# Side chains at an interface: a minibinder for a DUF2442 protein

The surface our binder covers combines an exposed strand edge, hydrophobic side chains beside it, and acidic residues on a neighboring loop and helix. It belongs to a DUF2442 domain-containing protein from Methylobacter sp.

Target sequence: MVVSSEDSSLELWFNTEDHRLFDARPYLNRGVFTRLQDVSLFKQAFVALDTVFWPGDLDIAPETLYDCSVLLTD

Starting minibinder, 89 residues: SNNTLAFIIGIDKNSKRWKRYEKIKKVLEEAEEKGGEALADLFGYLLFSRNPEKLIDALIELAEKDPKYKFLYDAAEEIEKILEEFEKQ

Here is the predicted structure of the unmutated complex.
């Protein structure tokens, strides 16, 4: 598990063996996702239903996480 | 403090969910070509949710408020049909 203090990002390992970074910052001012500007809430992310959820029934679709993330290389 | 979190996520590009996502994405891409840059941020936001009803509602709302977006009624209808198709499978 890797956590960075410079952004609101999710580091994801997919079952396809892809290692990807999803940057949430461009979307934190939009609708229900404004709640994630609170870093304390953002850090409470957890996996459910094969994707990432936050308390209060907030989620990002796994297809979006894959399609909108950037491939990381080791 | 650290803001990057790490998770293991399952994805299946042969699944019904992925095929539904691809069809909805195509509808939105075609609508974005007609609506231009003004719609780009909206569509990026609307792809975040697992609940496509929010997307349909937003498209209808835009179509009702501004005549230049009336074509979004067609996009909303197409997305409804996609959801119905995948409920039958």
């Amino acid at each position: 598990m890797v956590v960075s203090s410079e952004d609101s990002s999710l580091e994801l390992w997919f079952n396809t063996e892809d290692h990807r970074l999803f940057d949430a910052r461009p979307y934190l001012n939009r609708g229900v996702f404004t709640r994630l500007q609170d870093v304390s809430l953002f850090k409470q992310a957890f996996v459910a239903l094969d994707t990432v959820f936050w308390p209060g029934d907030l989620d990002i679709a796994p297809e979006t996480l894959y399609d909108c993330s950037v491939l990381l290389t080791d | 403090s650290n803001n990057t979190l790490a998770f293991i996520i399952g994805i299946d590009k042969n699944s019904k969910r992925w095929k539904r996502y691809e069809k909805i994405k195509k509808v939105l891409e075609e609508a974005e070509e007609k609506g231009g840059e003004a719609l780009a941020d909206l569509f990026g936001y609307l792809l975040f949710s697992r609940n496509p009803e929010k997307l349909i509602d937003a498209l209808i709302e835009l179509a009702e408020k501004d005549p230049k977006y009336k074509f979004l009624y067609d996009a909303a209808e197409e997305i409804e049909k996609i959801l119905e198709e995948f409920e039958k499978q």

All structures and outcomes here come from computational prediction of the interface, not from measurement.

At the start, binder residues 5 to 9 pair backbone to backbone with target residues 11 to 15. The binder's first helix faces target E63 and D67, and a later loop lies along target residues 59 to 64. Each design is compared with the working design, the best so far. Swaps always refer to binder residues.

## Design 1: N2H/R50P

Binder loop residue N2 grazes target V3 and S4, while R50 lies against target D59, A61 and P62, forming a salt bridge with D59. If N2H/R50P is introduced, the predicted verdict is no change. H2 brushes target K43, and P50 still touches D59 without the bridge, which suggests that this charge pair is dispensable.

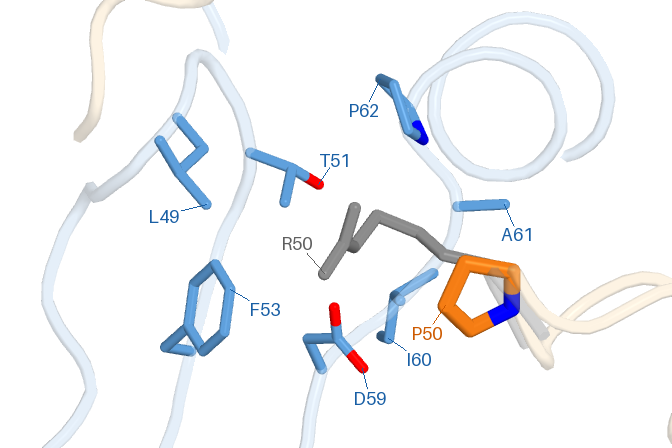
R50P near target D59, A61 and P62, with the old side chain gray, the new one orange and target residues blue. Each close-up shows one of several predicted models, with close polar atoms joined by dashes; only those that persist from model to model count as bonds in the text.

## Design 2: S1H

Binder S1, at the chain's tip, has no stable target contact. We flag S1H as probably indistinguishable from the working design in predicted binding. Histidine finds no lasting partner either.

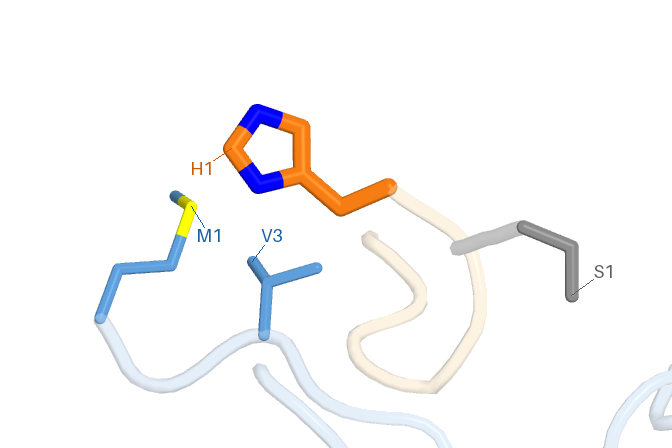
S1H near target M1 and V3, with the old binder laid onto the new pose.

## Design 3: I11N/L47Q/R50A

All three are binder loop residues. I11 rests against target F14, P62, E63 and Y66, the backbone of L47 hydrogen-bonds to target T64, and R50 pairs with target D59. With I11N/L47Q/R50A, the modelled binder appears to bind less tightly. Its placement is uncertain. Turning two hydrophobic side chains polar may be the cost, but we cannot separate the swaps.

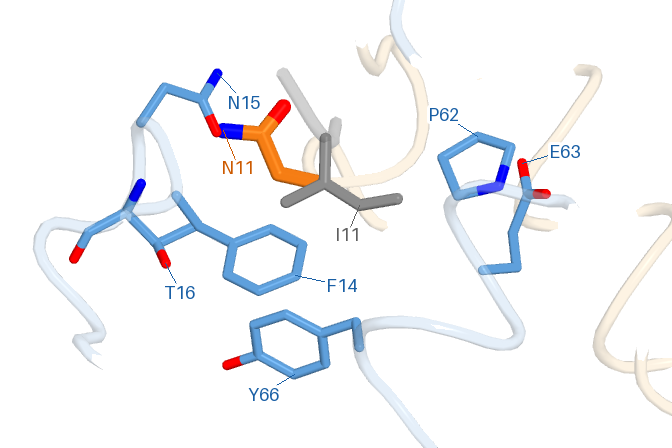
I11N near target F14, P62 and Y66, laid onto the earlier design's pose.

## Design 4: R50K

Binder R50 offers its positive charge to target D59. There is reason to expect that R50K makes binding neither stronger nor weaker. Lysine touches target T51 and hydrogen-bonds to the backbone of target L49, while its own backbone bonds to D59. These contacts may offset the lost salt bridge.

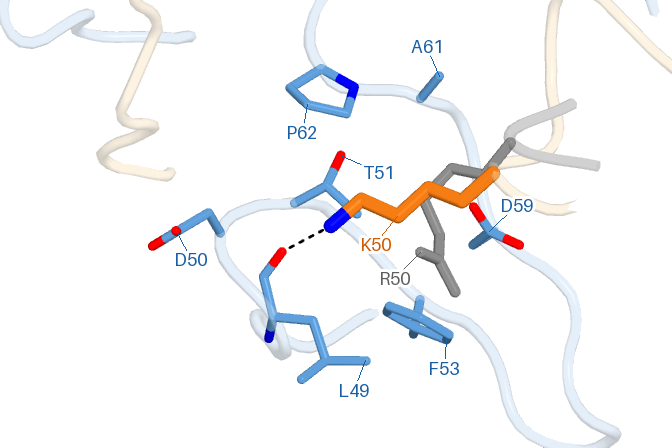
R50K near target L49, T51 and D59.

## Design 5: T4S/I9W/K25R

Binder T4 touches target V3 and S9, I9 in the paired strand contacts target F14 and T51, and K25 in the first helix pairs with target D67. If T4S/I9W/K25R is introduced, the computed verdict is no change. The swaps broadly conserve chemical character, but without a reliable pose we cannot say how the bulky tryptophan fits.

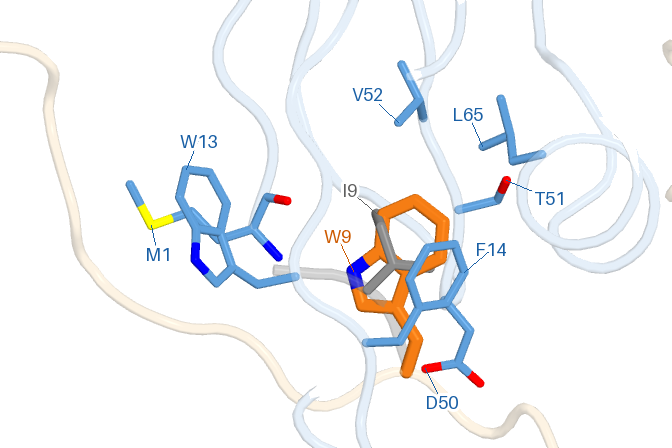
I9W near target F14, T51 and V52.

## Design 6: Y45W

Binder Y45, in the second helix, leans on target R30 and F33. Y45W is predicted to be about level with the working design. Tryptophan meets target T64 and C68 instead, perhaps trading one patch for a comparable one.

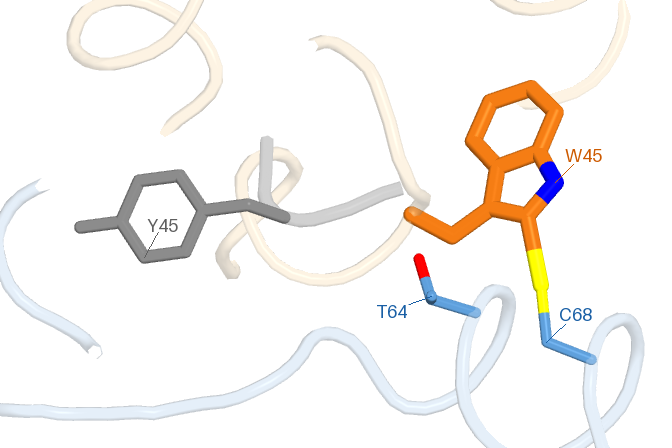
Y45W near target T64 and C68, with the old binder laid onto the new pose.

## Design 7: I8V/Y21D

Binder strand residue I8 only skims target W13 and V47. Y21, in the first helix, contacts target E63 and hydrogen-bonds to target D67. With I8V/Y21D, the binder is predicted to hold less tightly. No dependable pose emerges. An aspartate facing two carboxylates should be repelled, so Y21D is the likelier cause.

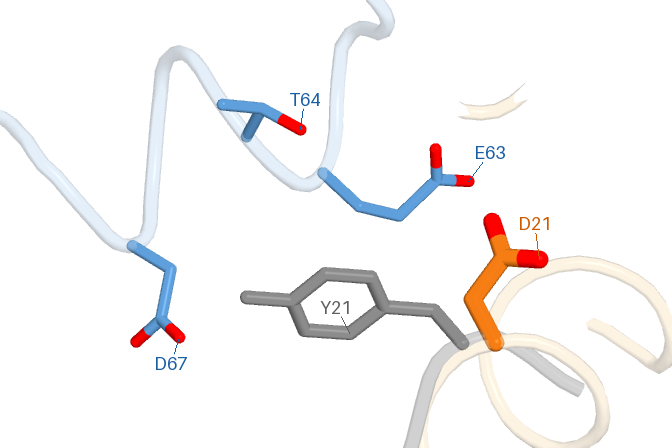
Y21D near target E63 and D67, laid onto the earlier design's pose.

## Design 8: R50S

Binder R50 spans target D59, A61 and P62. We expect R50S to leave binding essentially unchanged. Serine hydrogen-bonds to D59 and touches A61, and binder K54 gains a salt bridge with target D57. Position 50 seems to need neither length nor charge. We still work from the starting sequence.

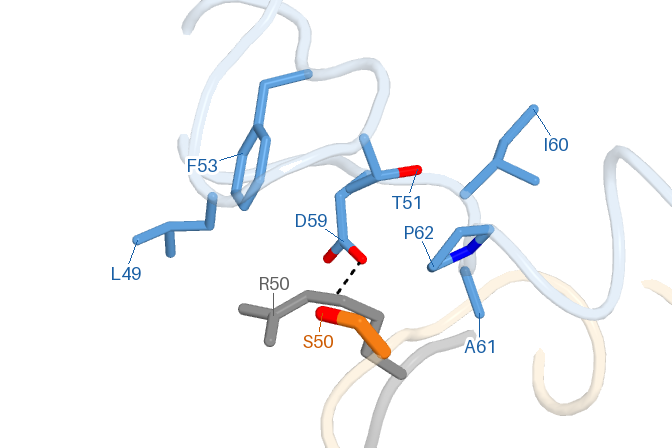
R50S near target D59 and A61.

## Design 9: G10K/Y21H

Binder G10, just past the strand, lightly touches target N15, D50 and P62, and Y21 sits against target E63 and D67. If G10K/Y21H is introduced, the predicted verdict is a large improvement, and this becomes the working design.

H21 keeps the tyrosine's partners and its hydrogen bond to D67, while K10 only brushes N15 and D50. Binder I11 gains contact with target T16, and binder K13 a hydrogen bond to target Y66. Added positive charge may suit this acidic surface, but the contacts do not explain so large a gain, and neither swap is isolated.

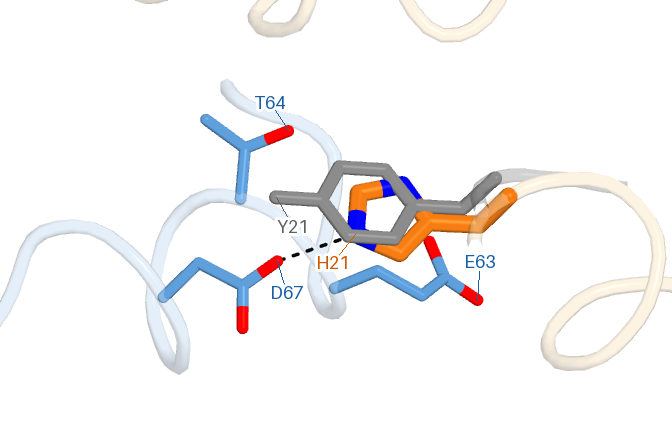
Y21H near target E63, T64 and D67.

## Design 10: A6H/H21P/Y45S

Binder strand residue A6 grazes target E11, H21 bonds to target D67, and Y45 covers target Y27, R30 and F33. We flag A6H/H21P/Y45S as probably far looser in predicted binding. The pose is unresolved. Proline could distort the helix and serine gives up an aromatic surface, so several causes are plausible.

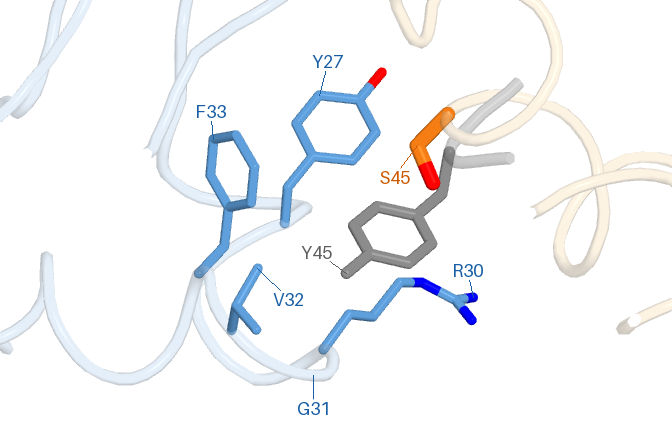
Y45S near target Y27, R30 and F33, laid onto the earlier design's pose.

## Design 11: K10G/I11A

Binder K10 makes glancing contact with target N15 and D50, while I11 nestles among target F14, T16, P62 and Y66. With K10G/I11A, the modelled binder appears to bind less tightly. The pose shifts, A11 reaches only Y66, and binder L5 loses its backbone pairing with target E11. Lost hydrophobic bulk may be responsible, though the lysine leaves too.

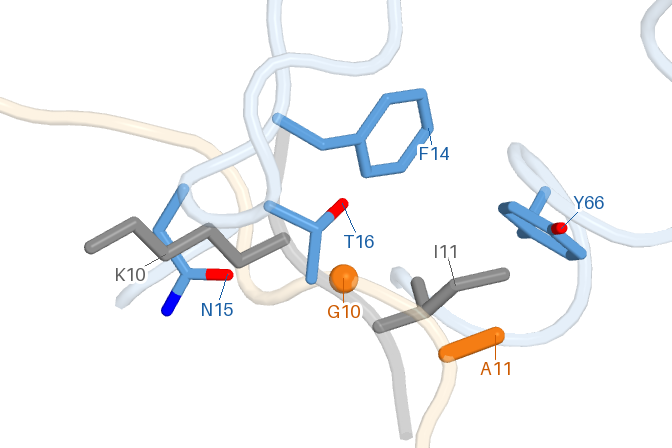
K10G/I11A near target F14, N15 and Y66, with the old binder laid onto the new pose.

## Design 12: I9E

Binder I9 pairs through its backbone with target W13 and N15, and its side chain meets target F14 and T51. There is reason to expect that I9E makes binding much weaker. No trustworthy pose is available, but burying a carboxylate beside F14 would cost it its water, and nearby target D50 may repel it.

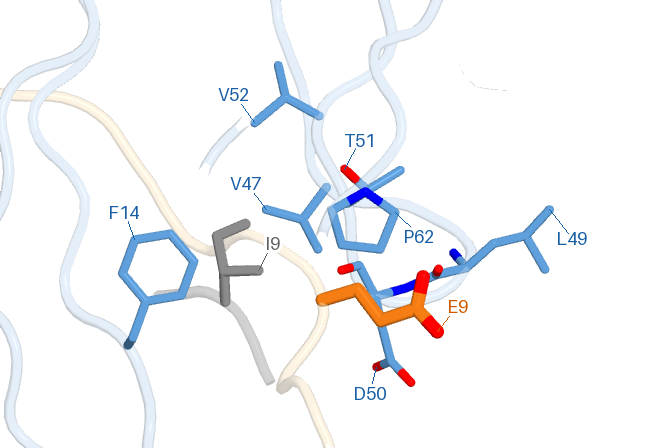
I9E near target F14, D50 and V52, laid onto the earlier design's pose.

## Design 13: I9H/L42Q

Binder I9 lies against target F14 and T51, and L42, in the second helix, skims target R30. If I9H/L42Q is introduced, the predicted verdict is impairment. The binder shifts, and H9 touches only target N15, without the backbone pairing. Q42 still skims R30, so the more polar side chain at position 9 is the likelier cause.

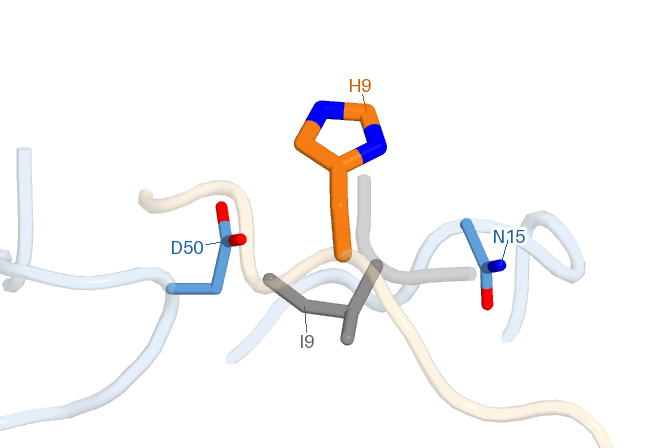
I9H near target N15 and D50, with the old binder laid onto the new pose.

## Design 14: R17H

Binder R17, in the first helix, forms a salt bridge with target E63. R17H is predicted to be looser than the working design. Histidine hardly reaches E63, and binder Y45 loses its contacts with target Y27, R30 and F33. Shorter and mostly uncharged, histidine probably cannot replace arginine's bridge.

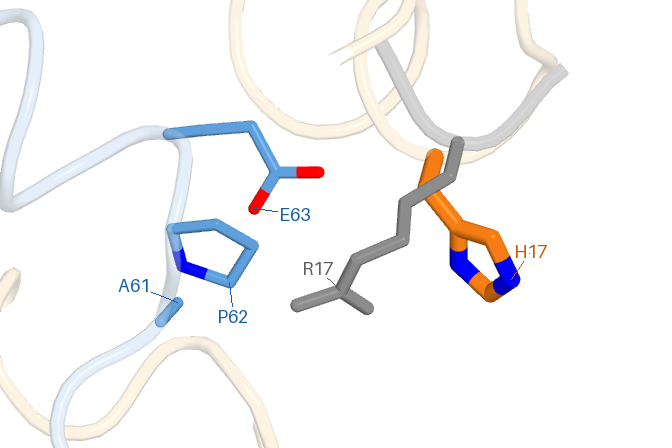
R17H near target P62 and E63.

## Design 15: R17L/K25L

Binder R17 and K25 form salt bridges along one helix, with target E63 and D67 respectively. With R17L/K25L, the binder is predicted to bind far less tightly. Its position is uncertain, but leucines offer these carboxylates neither charge nor hydrogen bonds, which could account for the drop.

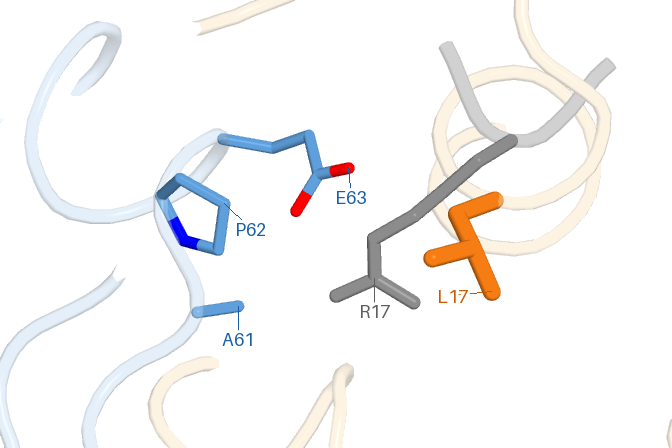
R17L near target A61, P62 and E63.

## Design 16: I9M

Binder I9 presents a branched side chain to target F14 and T51. There is reason to expect that I9M makes binding stronger, and we carry it forward. Methionine keeps those contacts and the backbone pairing, and also reaches target L12, V52 and P62. Its flexible, nonpolar chain seems to fill the pocket more completely, without the polarity of glutamate or histidine.

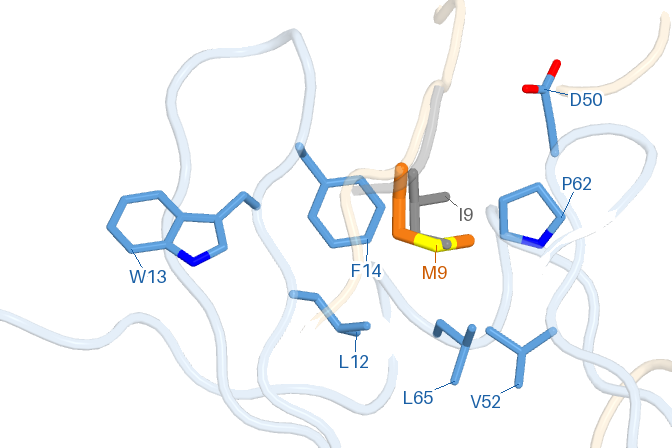
I9M near target L12, F14, V52 and P62.

## Design 17: R17L/K54N

Binder R17 pairs with target E63, and K54, in the third helix, now pairs with target D57 and D59. If R17L/K54N is introduced, the computed verdict is severe impairment. L17 scarcely meets E63, and N54 has no stable partner. Losing charge pairs at two acidic patches is the likely reason, though their shares are unknown.

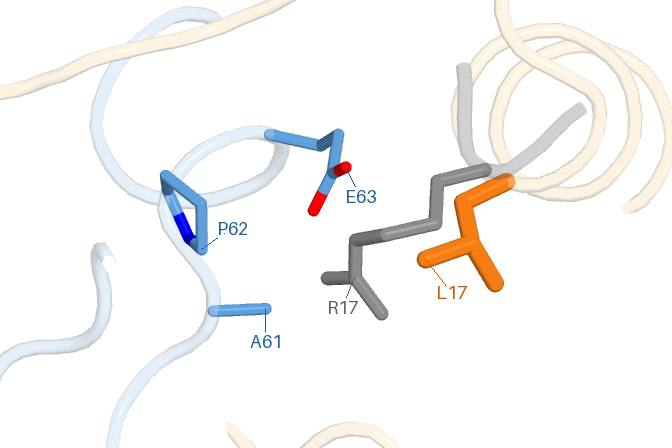
R17L beside target P62 and E63.

## Design 18: D41E/L46K/E78K

In the binder's second helix, D41 forms a salt bridge with target R30 and L46 has no lasting contact. E78, in the fourth helix, has none either. We flag D41E/L46K/E78K as probably tighter in predicted binding, and it becomes the working design.

E41 only grazes R30, K46 brushes target T64 and C68, and K78 stays clear. These contacts do not explain the gain. A more positive binder may attract the acidic target at longer range, but no single swap can be credited.

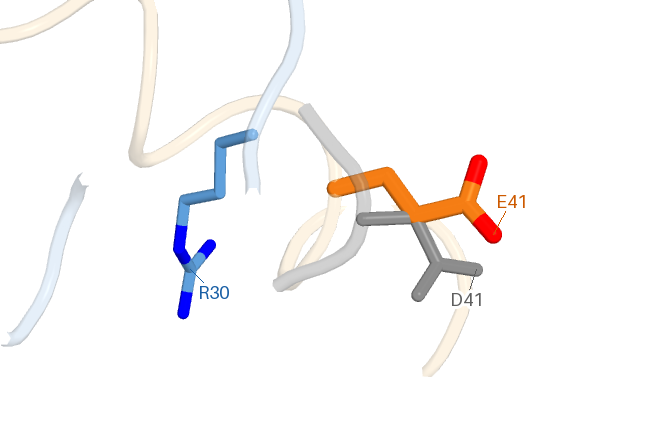
D41E near target R30.

## Design 19: M9A

Binder M9 sits among target L12, F14, V52 and P62. With M9A, the modelled binder appears to bind less tightly. Alanine keeps the backbone bonds to target W13 and N15, but of those four partners it touches only F14. Strand pairing apparently cannot make up for an underfilled pocket.

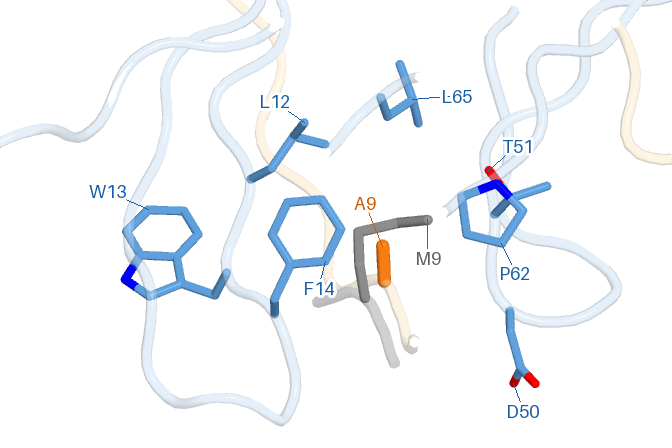
M9A near target L12, F14 and P62.

## What this target wants from a binder

The best overall is design 18, which carries I9M/G10K/Y21H/D41E/L46K/E78K. It is predicted to bind far better than the start, with a confidently modelled interface.

Final sequence: SNNTLAFIMKIDKNSKRWKRHEKIKKVLEEAEEKGGEALAELFGYKLFSRNPEKLIDALIELAEKDPKYKFLYDAAEKIEKILEEFEKQ

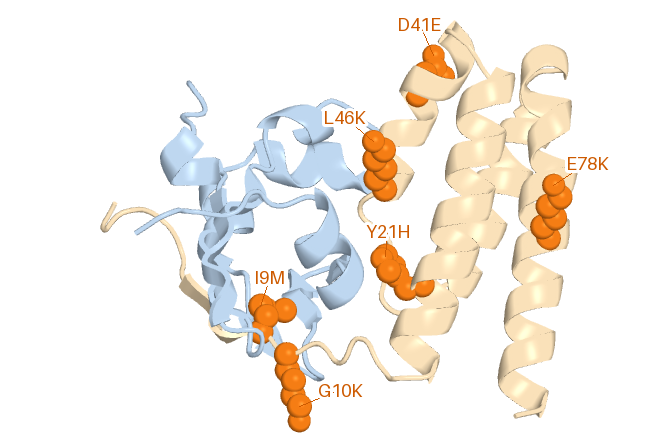
The final complex, target pale blue and binder pale orange, with side chains that differ from the start as orange spheres.

The predictions favor a binder strand paired with target residues 11 to 15 and backed by hydrophobic side chains. The clearest case is binder position 9, where methionine fills the pocket of target L12, F14, V52 and P62. Binder I11, against target F14 and Y66, also seems worth keeping, though it is never changed alone. Binder L5, F7 and L47 supply further nonpolar contact, but none is tested singly.

At the acidic patches, the predictions favor positive charges and hydrogen-bond donors on the binder: R17 for target E63, H21 and K25 for target D67, and K54 for target D57 and D59. Only R17 has support from a single swap. Added lysines at binder positions 10, 46 and 78 accompany predicted gains, always alongside other swaps, while positions 1 and 50 appear tolerant.

The predictions argue against polar or very small side chains at binder position 9 and, less directly, at 11. They also disfavor losing the charge at 17 and, in combined swaps, placing aspartate or proline at 21.